# Fitting a nanobody to a helical face of a RidA family protein

How does a binder grip a surface with so little to hold? This site on a RidA family protein from Betaproteobacteria centers on a helix rich in alanine, with polar and charged residues around it. A nanobody must cover those small side chains while accommodating the polar groups nearby.

Target sequence: MTSATIVRTNQKKNYSDSVEHNGVVYLRGCTPDDRSGDLADQTRQVLAGLDALLAAAGTSKSALLSATIYLRDIDEREKMNQLWSEWVDSNNVPARATVGVSGLGTSDCRIEISVTAAKLG

Starting nanobody: QVQLVESGGGLVQAGGSLRLSCAASGFTVSSYAMAWYRQAPGKEREWVAAISAILGITKYADSVKGRFTISRDNAKNTVYLQMNSLKPEDTAVYYCYVHPGRPYWGQGTQVTVSA

Predicted structure:
């Protein structure tokens, strides 16, 4: 059943942590809190952050619909893929795009991931 | 089968502290993200805190940030919510939550903060 109500969690001046409408949850871009490490370290933080944000929105990675992965250096894609493959629910993989970008919020940020997920029940 | 049992609620004066426990069975707490929600009378259930699988990355609702801490003890298969600097607006039934393919909720534990 679809809901006409829009639910926003942790609404800030310019964004919400999550927005839910018609059974779909849209998460803000997730970036690493500690950016002192390499791509692998930052990717682990982002994937763990997605777990927490999805739980906060009442869903999980098993309900992912789409994922867009932004990399500061597209040549590091396979290193990110190794960690993604260990994390993703192999029975419920989302539609995914991976793109290289010229910049992320700070110069030491190497990865950002934005996802959507279904909210069932 | 998945079960979540909350405990540790009670009556406390403003400025006080409580620690809630969520004993889990039927799954390993470190395998899934887990969360605390709360529901005050006449209000919608709202998210409070979450902890990720494995790494234990934590996230908090803005209203509790700096006052509440979510943690887990893998050996006891239990998730905790340490609530400090409690305010009357924290009064609610607190629920533990996990979504290992579908949502599961505990029975809730009442927290009442008097002025």

All structures and binding outcomes here are computed, and none has been measured. Numbering is sequential along each chain, rather than by an antibody scheme. Each variant is compared with the template, the best design up to that point.

## Y to F at position 97

Scoring of Y to F at position 97 places predicted binding far above the template's. In CDR3, tyrosine lies against target A55 and G58 and hydrogen-bonds to the backbone of G58 and T59. Phenylalanine keeps only the ring contacts, suggesting that the hydroxyl costs more to bury than its bonds repay. F97 carries forward.

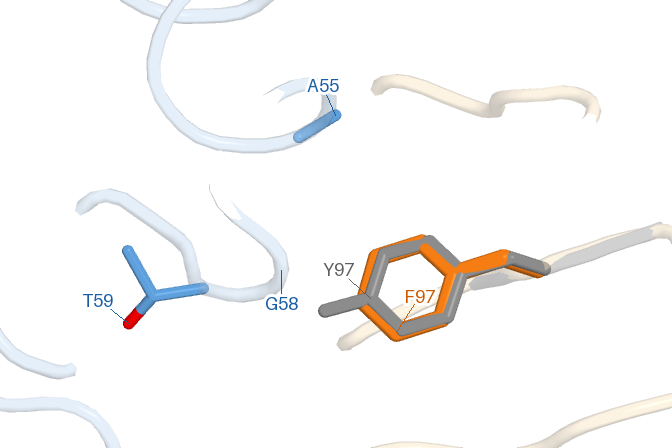
Y to F at position 97 beside target A55, G58 and T59, with the old side chain gray, the new one orange and target residues blue. The close-ups each come from a single predicted structure, whose polar contacts are dashed; the description keeps to bonds found in a majority of the models.

## H to F at position 99

Introduce H to F at position 99 and predicted binding declines. This CDR3 histidine rests on target T59 and S60, hydrogen-bonding to S60 through both backbone and side chain. Phenylalanine also reaches target L120 but loses those bonds, apparently a poor trade. H99 stays.

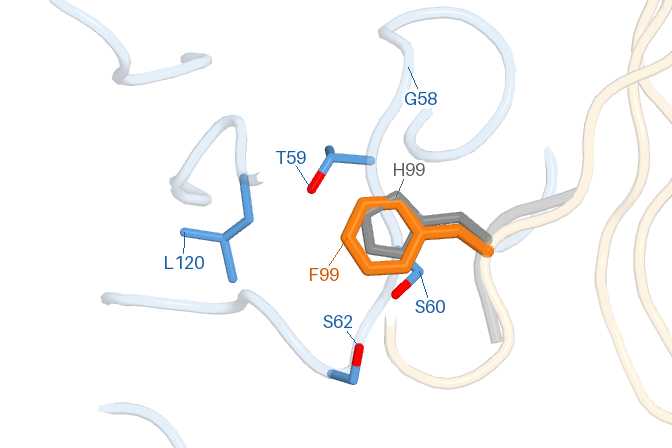
H to F at position 99, with target G58, T59, S60, S62 and L120.

## I to Y at position 57

Computed against the template, I to Y at position 57 comes out negative for binding. Either CDR2 side chain contacts target Q45 and A48, but with tyrosine, binder Y60 and D62 lose contacts with target N10. The larger ring may shift the neighboring framework. I57 stays.

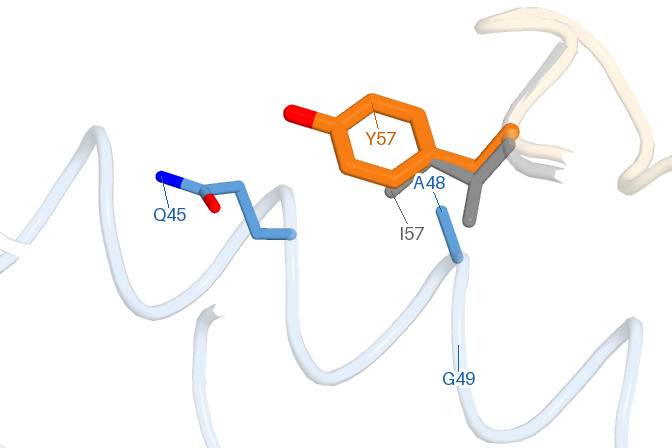
I to Y at position 57, with target Q45, A48 and G49.

## L to Q at position 55

The variant with L to Q at position 55 underperforms the template in predicted binding. Leucine in CDR2 nestles against target R44 and A48, whereas glutamine only grazes R44. An amide probably suits the methyl of alanine and the hydrocarbon stem of arginine less well. L55 remains.

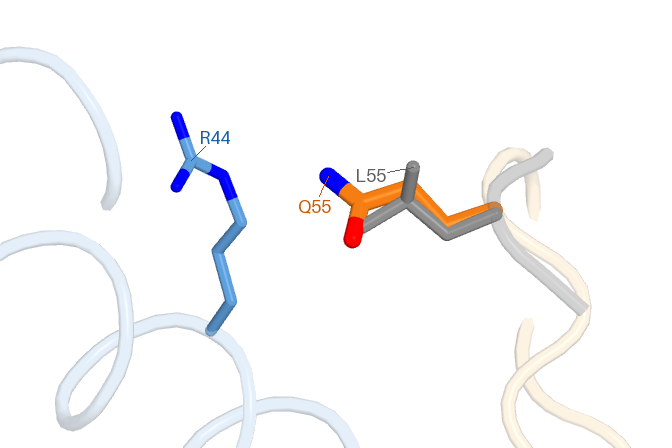
L to Q at position 55 near target R44, with the old binder superimposed on the new pose.

## K to L at position 59

After K to L at position 59, the nanobody is predicted to bind tighter. The CDR2 lysine forms a salt bridge with target D33 but also sits near the positive R28. Leucine drops both interactions and keeps the contacts with target A52 and L53. Relief of repulsion and a better nonpolar match plausibly outweigh the lost bridge. L59 joins the template.

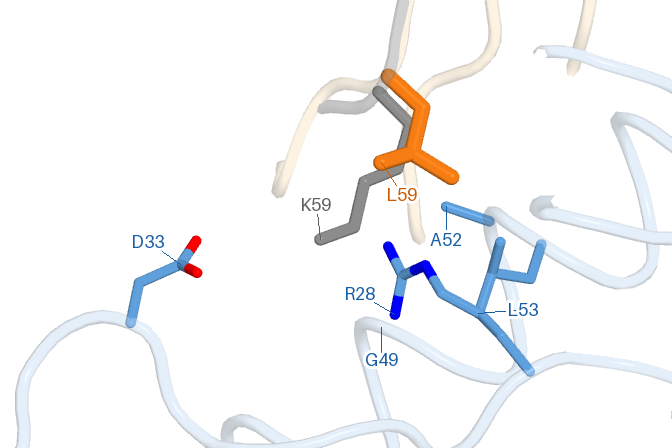
K to L at position 59, with target R28, D33, G49, A52 and L53.

## S to I at position 52

With S to I at position 52, the predicted hold loosens sharply. The CDR2 serine sits against target A48, while the variant has no reliable pose to inspect. A larger, branched side chain may not fit so near the helix. S52 stays.

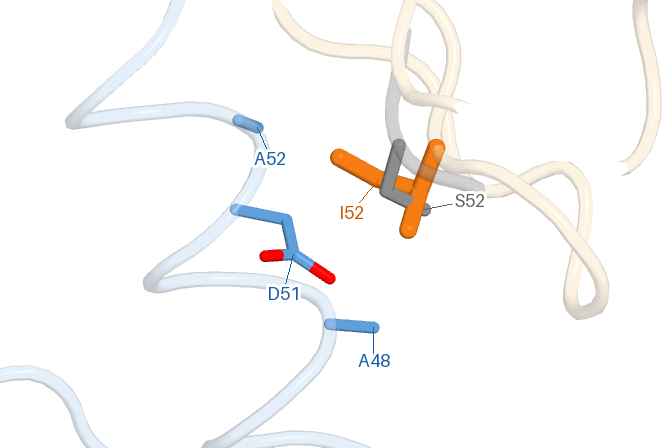
S to I at position 52, with target A48, D51 and A52.

## A to G at position 50 and L to F at position 59

Scoring of A to G at position 50 with L to F at position 59 puts predicted binding far below the template's. Both original CDR2 residues touch target A52, and the variant yields no trustworthy complex. The missing methyl, the added ring or both could be responsible. Neither mutation is kept.

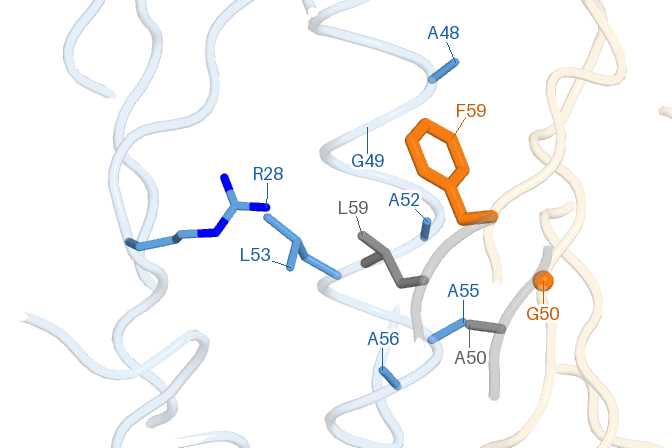
A to G at position 50 and L to F at position 59, with target residues including R28, A52 and L53.

## F to Y at position 97

Introduce F to Y at position 97 and the prediction is weaker binding. The ring still covers target A55 and G58, and the hydrogen bonds to the G58 and T59 backbone return. This reversal supports the idea that the hydroxyl is a net cost. F97 remains.

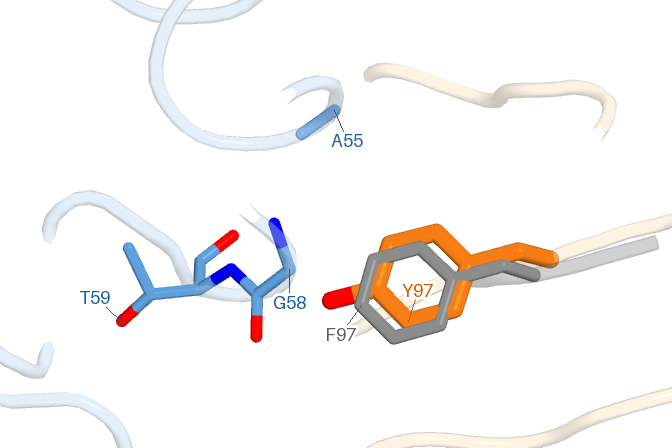
F to Y at position 97, with target A55, G58 and T59.

## A to F at position 50

Computed against the template, A to F at position 50 is strongly negative for binding. The binder's alanine meets target A52 directly, and with phenylalanine no dependable pose emerges. There is probably too little room for a ring. A50 stays.

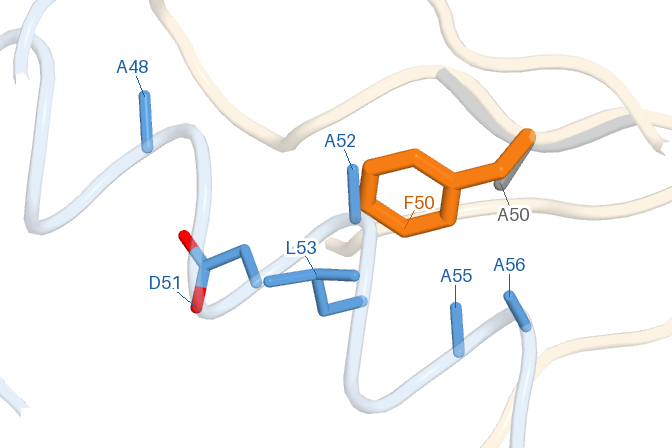
A to F at position 50 near target D51, A52 and A55, with the variant superimposed on the earlier design's pose.

## L to W at position 59

The variant with L to W at position 59 falls far short of the template in modelled binding. Leucine fits against target A52 and L53, but tryptophan leaves the pose uncertain. Together with the earlier phenylalanine pair, this suggests that nonpolar character helps only within limits of size and shape. L59 is retained.

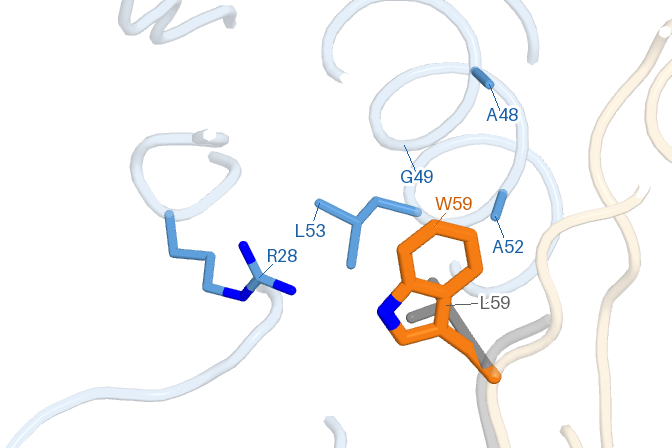
L to W at position 59, with target R28, A48, G49, A52 and L53.

## I to V at position 57

After I to V at position 57, the nanobody is expected to bind about as before. The shorter valine keeps target A48 but lets go of Q45, so that contact seems dispensable. The template keeps I57.

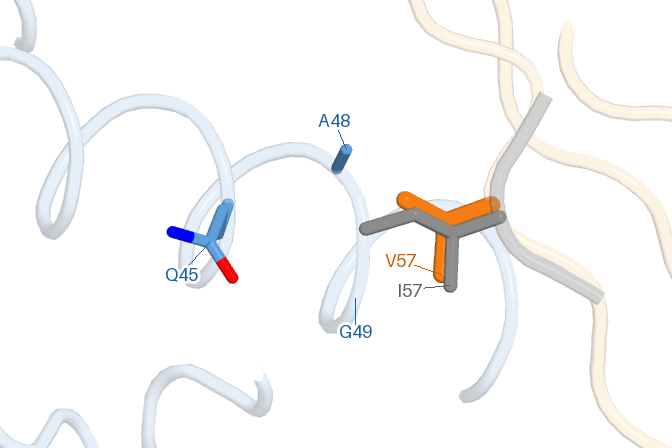
I to V at position 57, with target Q45, A48 and G49.

## I to T at position 57 and F to N at position 97

With I to T at position 57 and F to N at position 97, the modelled hold loosens. Threonine, like valine, keeps only target A48, while asparagine gives up A55 and G58 and finds no stable partner. Losing the ring is a plausible cause, but threonine's polarity could also matter. Both mutations are dropped.

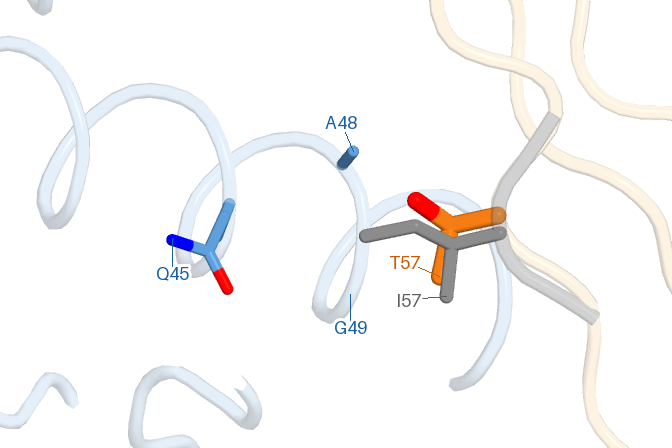
I to T at position 57, with target Q45, A48 and G49.

## S to G at position 52 and L to I at position 55

Scoring of S to G at position 52 with L to I at position 55 leaves predicted binding roughly level with the template's. Glycine only brushes target A48, D51 and A52. Isoleucine preserves leucine's contacts with target R44 and A48, and binder I57 now reaches target G49. The pair seems tolerated, though opposing effects could cancel. The template stands.

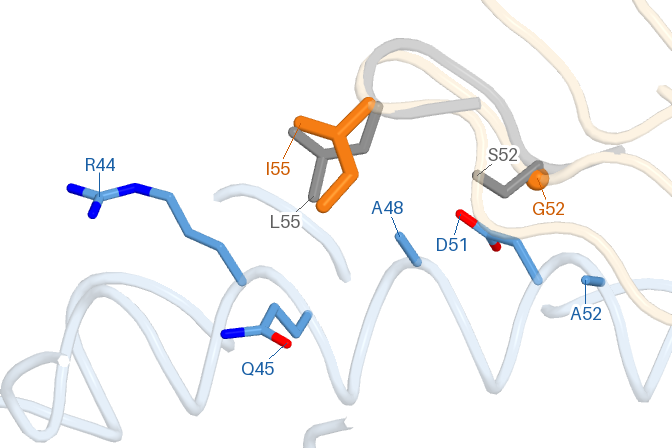
S to G at position 52 and L to I at position 55, with target R44, Q45, A48, D51 and A52.

## L to N at position 55

Introduce L to N at position 55 and computed binding declines. Leucine's close contact with target R44 and A48 becomes a faint touch on R44, Q45 and A48, and binder D62 no longer rests against target N10. As with glutamine, an amide seems a poor substitute for hydrocarbon. L55 stays.

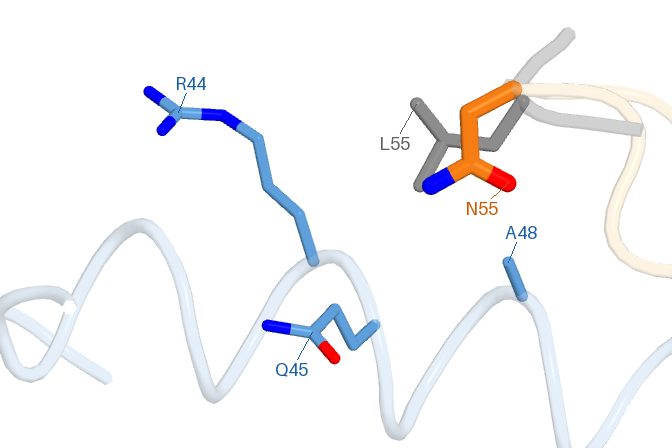
L to N at position 55, with target R44, Q45 and A48.

## G to N at position 101 and P to A at position 103

Computed against the template, G to N at position 101 with P to A at position 103 is positive for binding. In CDR3, residue 101 only skims target S62 before and after, and residue 103 has no lasting target contact. The contacts do not explain the gain, and neither mutation can be credited alone. Both carry forward.

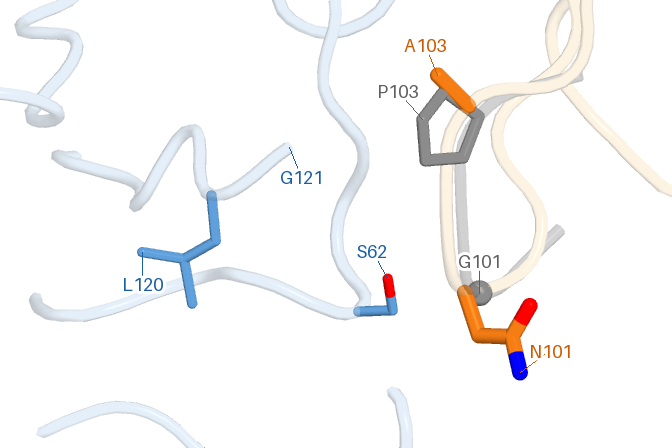
G to N at position 101 and P to A at position 103, with target S62, L120 and G121.

## I to Q at position 57 and H to N at position 99

The variant with I to Q at position 57 and H to N at position 99 trails the template in predicted binding. Glutamine keeps target Q45 and A48 and adds a hydrogen bond to the G49 backbone. Asparagine reproduces histidine's contacts with target T59 and S60, hydrogen bonds included. These contacts leave the decline unexplained, and neither mutation is adopted.

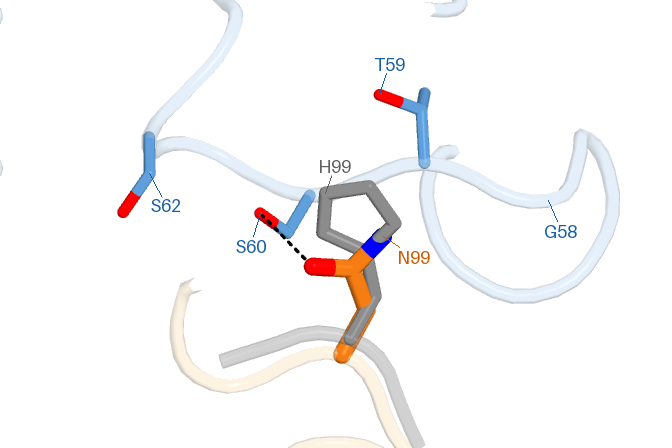
H to N at position 99, with target G58, T59, S60 and S62.

## The final design

The best design combines L59, F97, N101 and A103. Its modelled interface is confident, and it is predicted to bind far better than the starting nanobody.

Final sequence: QVQLVESGGGLVQAGGSLRLSCAASGFTVSSYAMAWYRQAPGKEREWVAAISAILGITLYADSVKGRFTISRDNAKNTVYLQMNSLKPEDTAVYYCFVHPNRAYWGQGTQVTVSA

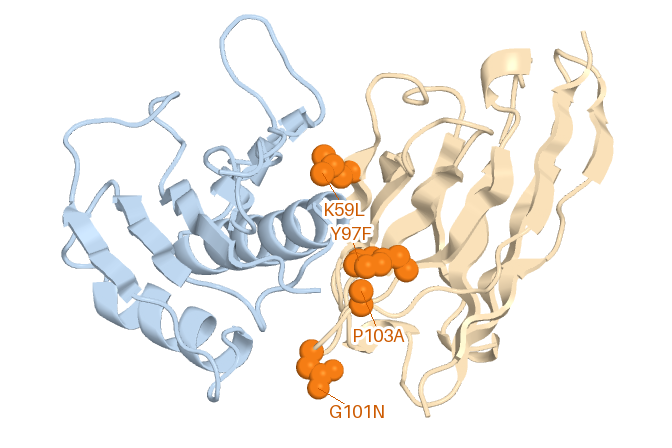
The final complex, with the target pale blue, the binder pale orange and side chains that differ from the start as orange spheres.

## What this target wants

The predictions favor nonpolar side chains of limited size along the helix: leucine or perhaps isoleucine at binder position 55, isoleucine or valine at 57, and leucine at 59. Positions 50 and 52 appear to need small residues. In CDR3, they favor phenylalanine at 97 over target A55 and G58, histidine at 99 beside target S60, and the N101 and A103 pair.

The framework supplies further contacts, though mutations never test them directly. Binder Y37 hydrogen-bonds to the target backbone at A55, A56 and G58, and W47 covers target T9 and A56. Binder Y60 and D62 engage target N10, and D62 forms a salt bridge with target K12.

The predictions argue against bulk at binder positions 50 and 52, large rings at 57 and 59, lysine at 59, amides at 55, tyrosine at 97 and phenylalanine at 99. On this surface, an extra hydrogen bond or salt bridge does not guarantee stronger predicted binding.